Stepwise edits to a nanobody modelled against a bacterial deaminase/reductase

The target was diaminohydroxyphosphoribosylaminopyrimidine deaminase / 5-amino-6-(5-phosphoribosylamino)uracil reductase from Pseudomonadota.

Target sequence: MSFRPSRRRDRRMMGRAHSLARLNHGLTGINPSVGCIILDSDGHVVGAGVTGLGGRPHAEEVALDEAGAAARGGTAYVTLEPCRERSQGGKSCSVKLLEAGIARVVCAIDDPHPVANGGIRALRDAGIEVRIGLGQRESRRLYRKFFASLL

Starting nanobody, numbered sequentially along the chain: QVQLVESGGGLVQAGGSLRLSCAASGATFSGAVFTWFRQAPGKEREFVAAVPWEVPVGTYLPSVKGRFTISRDNAKNTVYLQMSSLKPEDTAVYYCGGQSPSSYGYVTEADYWGQGTQVTVSS

The predicted pose of the binder on its target:
Amino acid sequence: MSFRPSRRRDRRMMGRAHSLARLNHGLTGINPSVGCIILDSDGHVVGAGVTGLGGRPHAEEVALDEAGAAARGGTAYVTLEPCRERSQGGKSCSVKLLEAGIARVVCAIDDPHPVANGGIRALRDAGIEVRIGLGQRESRRLYRKFFASLL
Amino acid sequence: QVQLVESGGGLVQAGGSLRLSCAASGATFSGAVFTWFRQAPGKEREFVAAVPWEVPVGTYLPSVKGRFTISRDNAKNTVYLQMSSLKPEDTAVYYCGGQSPSSYGYVTEADYWGQGTQVTVSS
């Protein structure tokens, strides 16, 4: 039976991404603690990441580095919208997901901050399927202080 | 009510190893994050390591990364801290802490605490 997305699998994977996000919550400086899970095209977990201590590396970077080539055609689950731009001068996480060949992104909540927002739009403009809102209430609770700061 | 009980502390020579255990009892721990902290005399309590209940991924204070390993045995409701290459600077009371699944506070703000277990590393 061929792999295809399902709401049940999406919920389970986002739950695991949130468990990762909680791990470093409060230890990531001014950056939120984000969780990321990557499935390959067959639905196997091939990468997992959480925002590093002090705020870097980003969860998506850690997960993509672990997944390597297996990320191609896969699905990424992230607890917060992948950044379109970051001030560090490197590639944004939305660019990294695109370059890794991720076919689908499931995102719990968008990022209202001006510097970081627009990642969902950038992914869609590049032809990546994006589902947003799954696990939104949990991310809203986890990121309450981050959203209140509007950094 | 949740109870956390640490054990496994003791006196050890520098370069030695100890394994701390944190037995958890009471409520369901699905969704919880468990944390080890330590407090040396005259110092503030500091984060050492944390692990979530559902995913086998831990995070560590940089000064202990590579020397300490946090793990858990969900069947026994127990969290472990394997400490290797111990240094006199690791001397402290070690506390197990936990956050309930419904808590969204920082990982450093545990809802539940154990009594602590003394680790003394002699030079």

All structures and effects on binding described here came from prediction, not laboratory measurement.

The first step changed binder Val33 to Ile, Val57 to Lys and Thr59 to Asn. The old residues touched target Arg22, Leu20 and Leu23/Asn24, respectively. With these edits, predicted affinity fell, and the starting design remained the baseline. The contacts persisted, including a hydrogen bond to target Asn24, and Lys57 added target Ala48 and a salt bridge to Glu66. Contacts alone did not explain the decline.

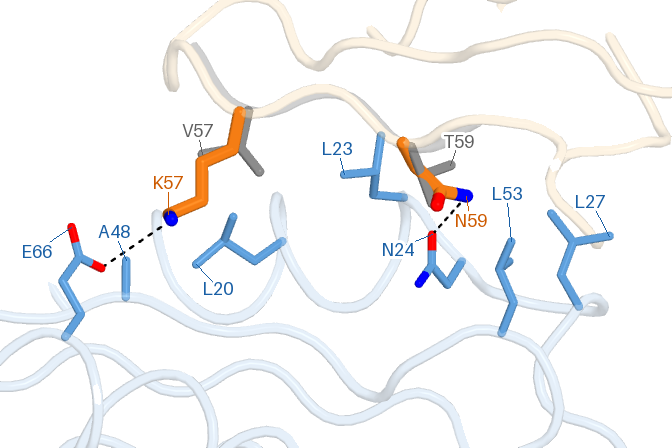
Thr59 to Asn and Val57 to Lys near target Leu20, Leu23, Asn24 and Glu66, with old side chains gray, new ones orange and target residues blue. Only one of the repeated predictions is pictured each time, with dashes for its possible hydrogen bonds; the text goes by what most predictions agree on, which may be fewer bonds.

The second step changed Pro52 to Ala in CDR2, where proline rested against target Leu23. Predicted affinity improved, and the edit entered the baseline. Ala52 touched target Ser19 as well as Leu23, and binder Val33 also reached Leu23. Removing the rigid ring probably let the loops settle against this helix.

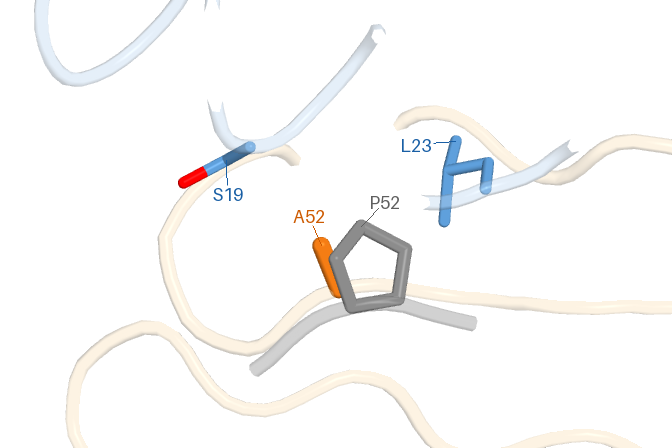
Pro52 to Ala beside target Ser19 and Leu23.

The third step changed Tyr104 to Lys, Gly105 to Ala and Thr108 to Asp in CDR3. Tyr104 contacted target Arg22, His25, Glu138, Arg141 and Leu142, while the others grazed target His25 and Leu27, respectively. Once these edits were made, the predicted interaction was severely undermined. No reliable binding arrangement emerged. Lysine may have been unwelcome between the target arginines, though its effect was not isolated.

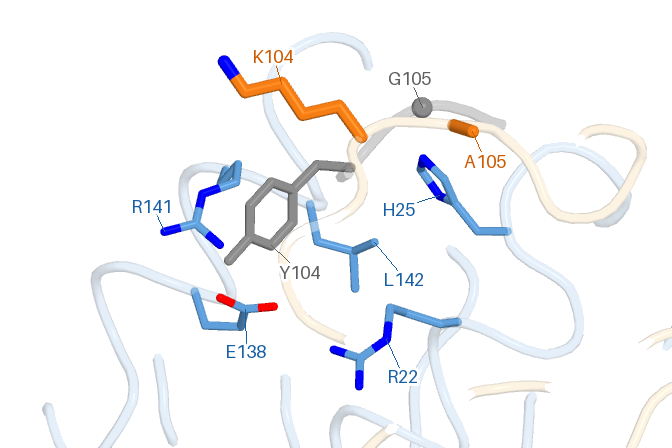
Tyr104 to Lys and Gly105 to Ala near target Arg22, His25, Glu138, Arg141 and Leu142.

The fourth step changed Glu54 to Asp, Val55 to Ile and Pro101 to Gly. Glu54 skimmed target Arg16 and Ser19, Val55 met target Arg16 and Leu20, and Pro101 made a backbone hydrogen bond with target Arg22. With this combination, predicted affinity rose, and all three edits were carried forward. Asp54 hydrogen-bonded to Ser19, Ile55 bridged target Leu20 and Ile37, and Gly101 kept the backbone bond. Better hydrophobic filling and a shorter polar reach could both have contributed.

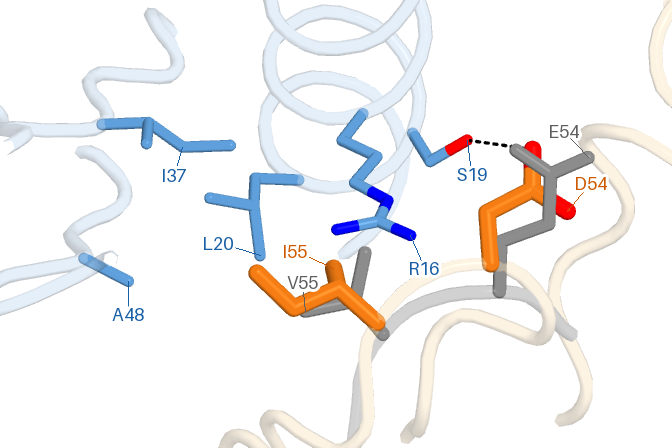
Val55 to Ile and Glu54 to Asp near target Arg16, Ser19, Leu20 and Ile37.

The fifth step changed Ile55 to Thr, Tyr104 to Arg and Tyr106 to Phe. Ile55 lay against target Leu20 and Ile37, Tyr104 against target Glu138, Arg141 and Leu142, and Tyr106 against target His25, Gly26 and Lys145. Predicted affinity was compromised. Phe106 kept its contacts, but Thr55 lost its hydrophobic seat. Arg104 formed a salt bridge with Glu138 while approaching target Arg22 and Arg141, so repulsion may have offset that gain.

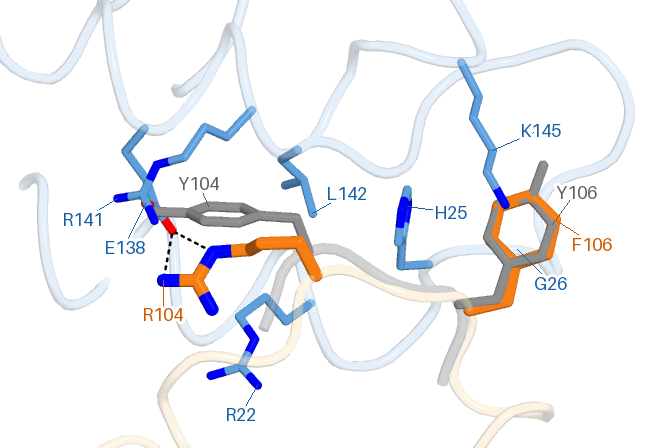
Tyr104 to Arg and Tyr106 to Phe near target Arg22, His25, Glu138, Arg141 and Lys145.

The sixth step changed only Tyr106 to Phe, at the contact with target His25, Gly26 and Lys145. The modelled interaction was preserved at about the baseline level, and the edit was not adopted. Phenylalanine touched the same residues, suggesting that the hydroxyl was dispensable and that the preceding decline arose from the other edits.

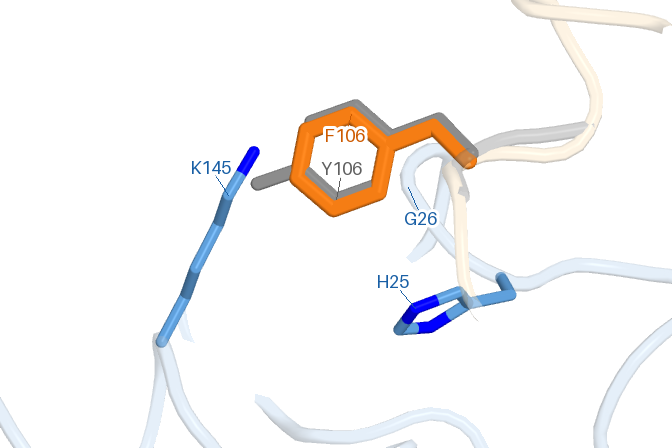
Tyr106 to Phe beside target His25, Gly26 and Lys145.

The seventh step changed Val51 to Asn and Thr59 to Trp in CDR2. Val51 brushed target Leu23, while Thr59 lay against it and hydrogen-bonded to target Asn24. With this pair, predicted affinity fell sharply. The binder could not be placed with confidence. Tryptophan may have crowded the helix, or asparagine may have unsettled the loop.

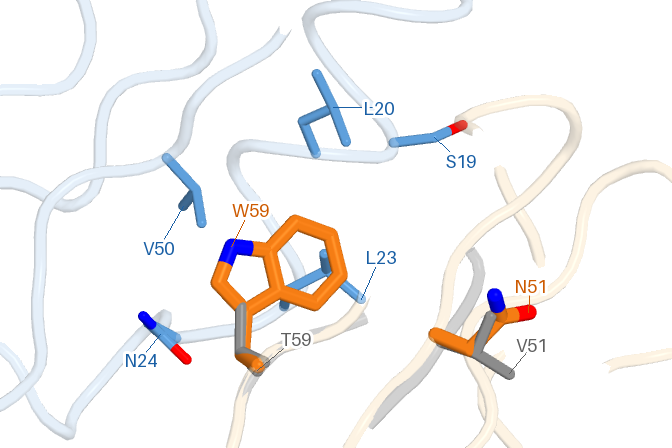
Thr59 to Trp and Val51 to Asn, superposed on the baseline pose, near target Leu20, Leu23 and Asn24.

The eighth step changed Gly31 to Asn in CDR1 and Val107 to Ser in CDR3. Gly31 lightly touched target Ser19 and Arg22, while Val107 met target Leu27 and shared a backbone hydrogen bond with target His25. Predicted affinity improved, and both edits joined the baseline. Asn31 contacted target Gly15 and made a backbone hydrogen bond with Arg22. Ser107 kept the existing bond, touched target Asn24 and added side-chain hydrogen bonds to the backbone of target Leu23 and His25. A small hydroxyl-bearing residue plausibly suited the exposed backbone at this helix end, although either edit could have driven the gain.

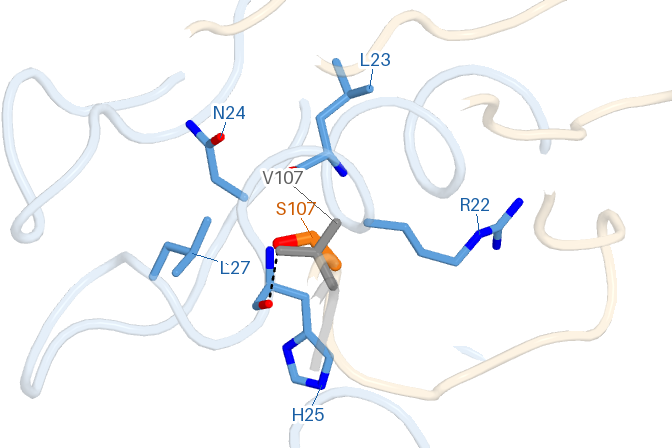
Val107 to Ser near target Leu23, Asn24, His25 and Leu27.

The ninth step changed Ser100 to Lys, Gly105 to Arg and Tyr106 to Arg. Ser100 grazed target Arg22 and Gly105 grazed target His25, while Tyr106 met target His25 and Gly26 and now hydrogen-bonded to target Lys145. The predicted interaction was essentially preserved, and the baseline stood. Lys100 and Arg105 remained peripheral, and Arg106 kept Gly26 while approaching the like-charged Lys145. Exposure to solvent may have made these charges tolerable.

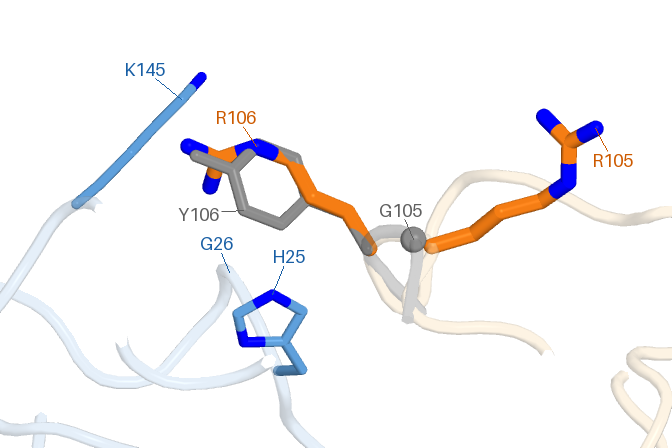
Tyr106 to Arg and Gly105 to Arg near target His25, Gly26 and Lys145.

The tenth step changed Ile55 to Val and Ser100 to Trp. Ile55 nestled against target Leu20, Ile37 and Ala48, whereas Ser100 only skimmed target Arg22. With these edits, predicted affinity fell steeply. Val55 touched target Arg16 and Leu20 but missed Ile37 and Ala48, and Trp100 found no stable partner. An underfilled hydrophobic patch was a plausible cause, as was added bulk in CDR3.

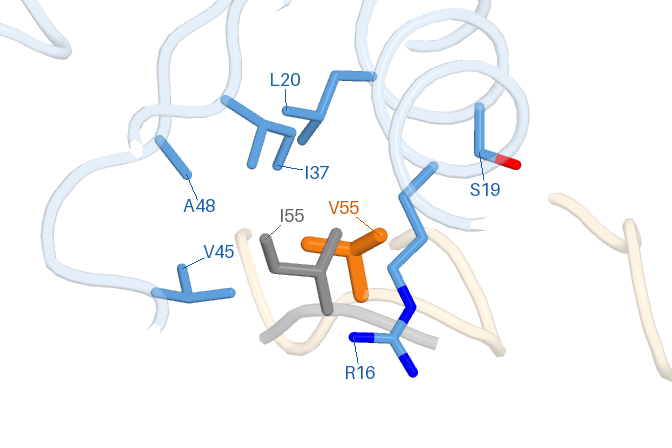
Ile55 to Val near target Arg16, Leu20, Ile37 and Ala48.

The eleventh step changed Gly101 to Trp, at the backbone hydrogen bond with target Arg22. Predicted affinity was compromised. That bond survived, but binder Ser107 lost its side-chain bond to the target His25 backbone, suggesting that the large ring disturbed the loop.

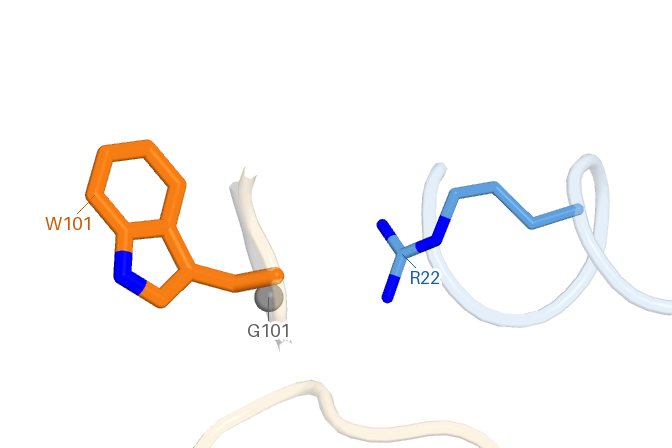
Gly101 to Trp beside target Arg22.

The twelfth step changed Thr59 to Ile, Ser103 to Ala and Tyr104 to Phe. Thr59 hydrogen-bonded to target Asn24, Ser103 brushed target Arg22, and Tyr104 lay against target Glu138, Arg141 and Leu142. The predicted interaction was badly undermined, and no dependable complex was obtained. Each edit removed a hydroxyl. Losing the Asn24 bond may have mattered, but the effects could not be separated.

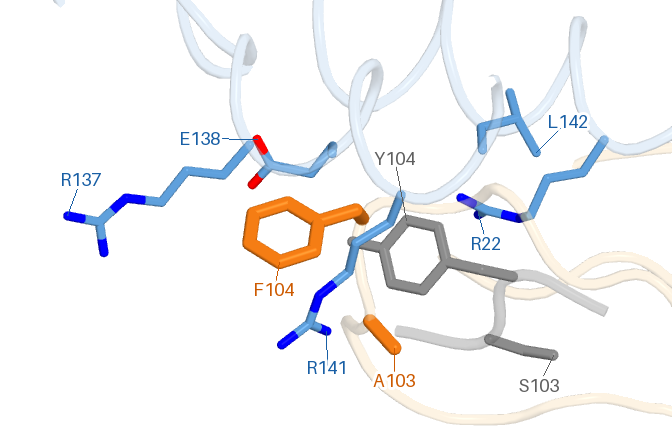
Tyr104 to Phe and Ser103 to Ala, superposed on the baseline pose, near target Arg22, Glu138, Arg141 and Leu142.

The thirteenth step changed Ala50 to Trp in CDR2, where alanine made slight contact with target Leu23. With this edit, predicted affinity fell drastically. The binder's position became uncertain, probably because there was no room for an indole against the target helix.

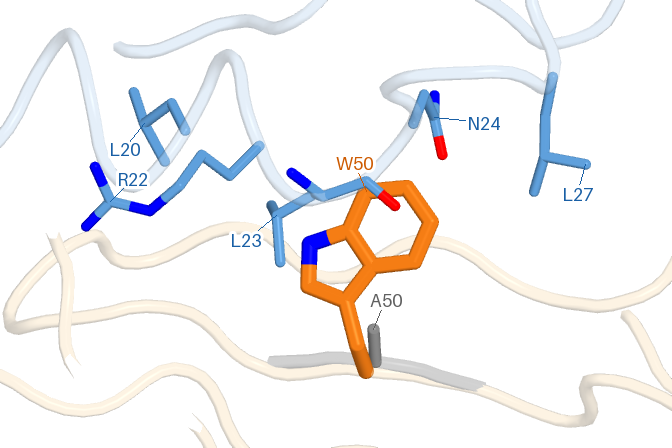
Ala50 to Trp, superposed on the baseline pose, near target Leu20, Leu23, Asn24 and Leu27.

The fourteenth step changed Ala32 to Lys and Tyr104 to Lys. Ala32 had no persistent target contact, while Tyr104 met target Glu138, Arg141 and Leu142. Predicted affinity was compromised. Lys32 reached target Arg22, binder Asn31 lost its contacts, and Lys104 made only glancing ones. Both a displaced CDR1 and looser packing at position 104 may have contributed.

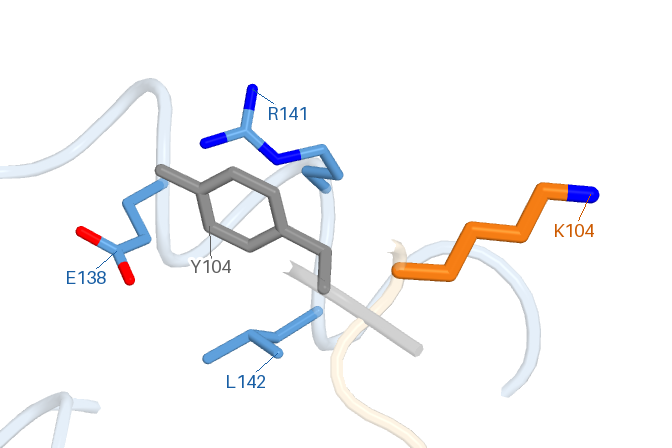
Tyr104 to Lys near target Glu138, Arg141 and Leu142.

The fifteenth step changed Ala32 to Ser, at a CDR1 position without a steady target partner. The predicted interaction was strongly undermined. Serine likewise found no partner, while binder Tyr106 lost its bond to target Lys145 and binder Ser107 lost contact with target Asn24. An indirect effect on loop shape was possible, but these changes hardly explained so large a drop.

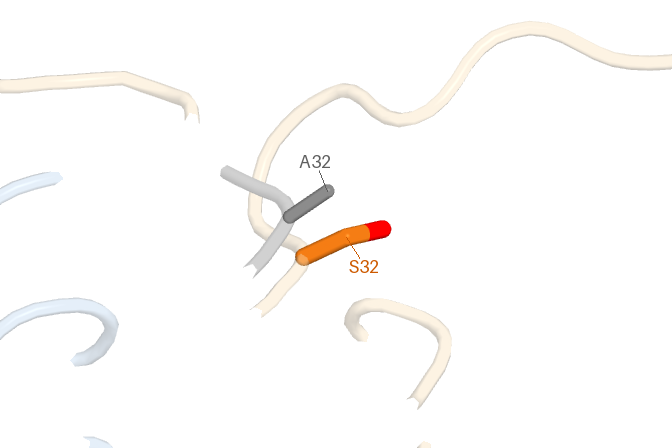
Ala32 to Ser, with no target residue near enough to draw.

The sixteenth step changed Asn31 to Ser, Asp54 to Leu and Gly101 to Arg. Asn31 touched target Gly15, Asp54 touched target Arg16, and both Asn31 and Gly101 made backbone hydrogen bonds with target Arg22. With these edits, predicted affinity fell sharply. The binder shifted, and although Leu54 engaged target Arg16 and Ser19, the bonds to Arg22 disappeared and binder Val33 lost its contacts. The hold on the helix had probably loosened.

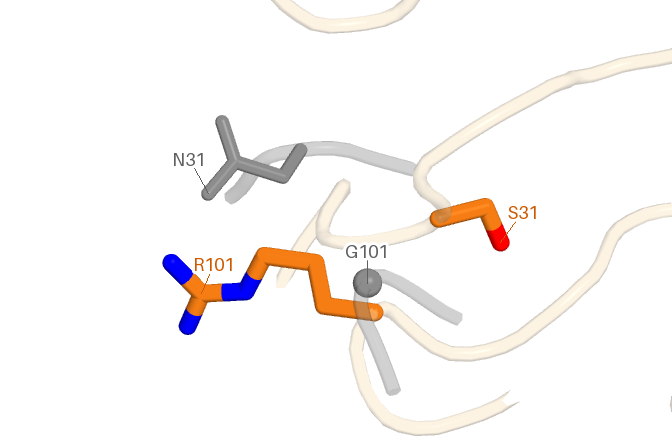
Asn31 to Ser and Gly101 to Arg, with the earlier binder superposed on the new pose and no target residue near enough to draw.

The seventeenth step changed Ala32 to Arg and Ser103 to Thr. Ala32 lacked a lasting target contact, and Ser103 grazed target Arg22. Predicted affinity was heavily compromised. Thr103 stayed marginal. Arg32 bonded to the target Gly15 backbone and formed a salt bridge with target Glu138, but pressed against the like-charged Arg22, and binder Asn31 lost its contacts. Together with the lysine and serine variants, this suggested that CDR1 was best supported by alanine here.

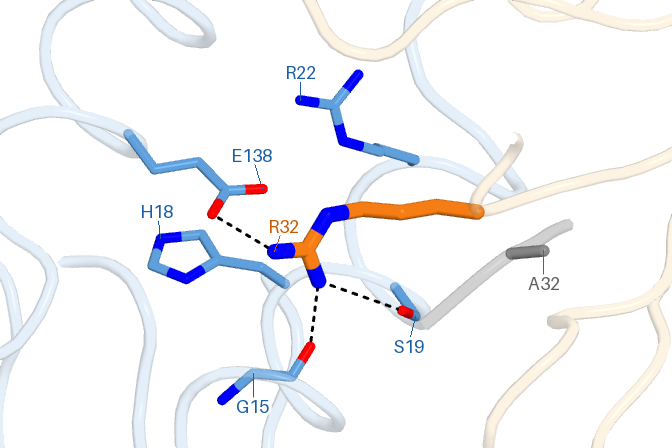
Ala32 to Arg near target Gly15, Arg22 and Glu138.

The eighteenth step changed Tyr104 to Val, at the contact with target Glu138, Arg141 and Leu142. The modelled interaction was about as strong as before, and the baseline was retained. Val104 kept Arg141 and Leu142 and made a backbone hydrogen bond with target His25, while binder Ser102 gained one with Arg141. Nonpolar contact apparently sufficed without an aromatic ring.

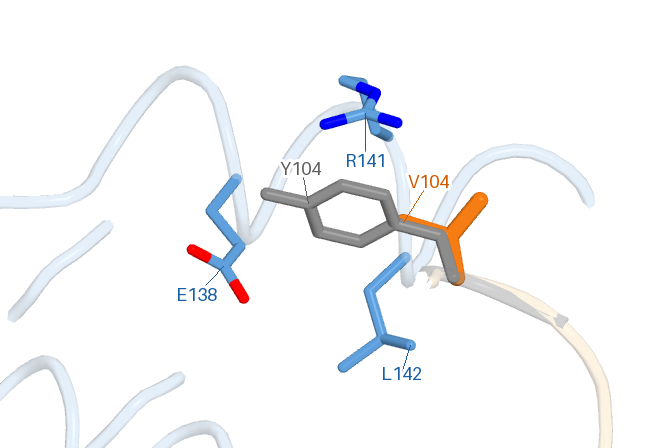
Tyr104 to Val near target Glu138, Arg141 and Leu142.

The best design was the baseline from the eighth step, carrying Gly31 to Asn, Pro52 to Ala, Glu54 to Asp, Val55 to Ile, Pro101 to Gly and Val107 to Ser. Its interface was confidently modelled, and its predicted binding was far better than that of the starting design.

Final sequence: QVQLVESGGGLVQAGGSLRLSCAASGATFSNAVFTWFRQAPGKEREFVAAVAWDIPVGTYLPSVKGRFTISRDNAKNTVYLQMSSLKPEDTAVYYCGGQSGSSYGYSTEADYWGQGTQVTVSS

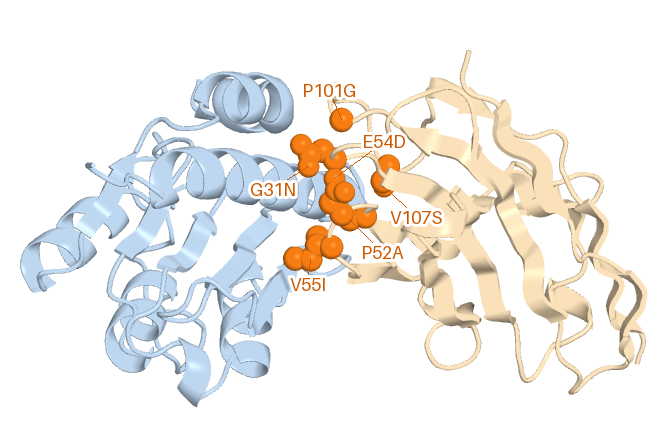
The final complex, with the target pale blue, the binder pale orange and side chains differing from the start as orange spheres.

Overall, the predictions favored a close fit along the target's Gly15 to Asn24 helix and the loop after it. Binder Val33, Ile55 and Val57 supplied hydrophobic contact around target Leu20 and Leu23, with isoleucine also reaching target Ile37 and Ala48, while framework Phe47 and Pro62 met target Leu27 and Leu53. Asp54 lay against target Arg16. Compact polar residues suited the helix end, with Thr59 bonding to target Asn24 and Ser107 to the nearby target backbone, and Asn31 and Gly101 held target Arg22 through backbone bonds. Binder position 104 accepted tyrosine or valine against target Arg141 and Leu142, and position 106 was permissive.

The predictions also favored alanine at binder positions 32, 50 and 52. They disfavored tryptophan at 50 and 101, and designs with a smaller residue at 55, a replacement for Thr59, or positive charge at 32 or 104, though these were tested only in combinations. New salt bridges did not by themselves signal better predicted binding.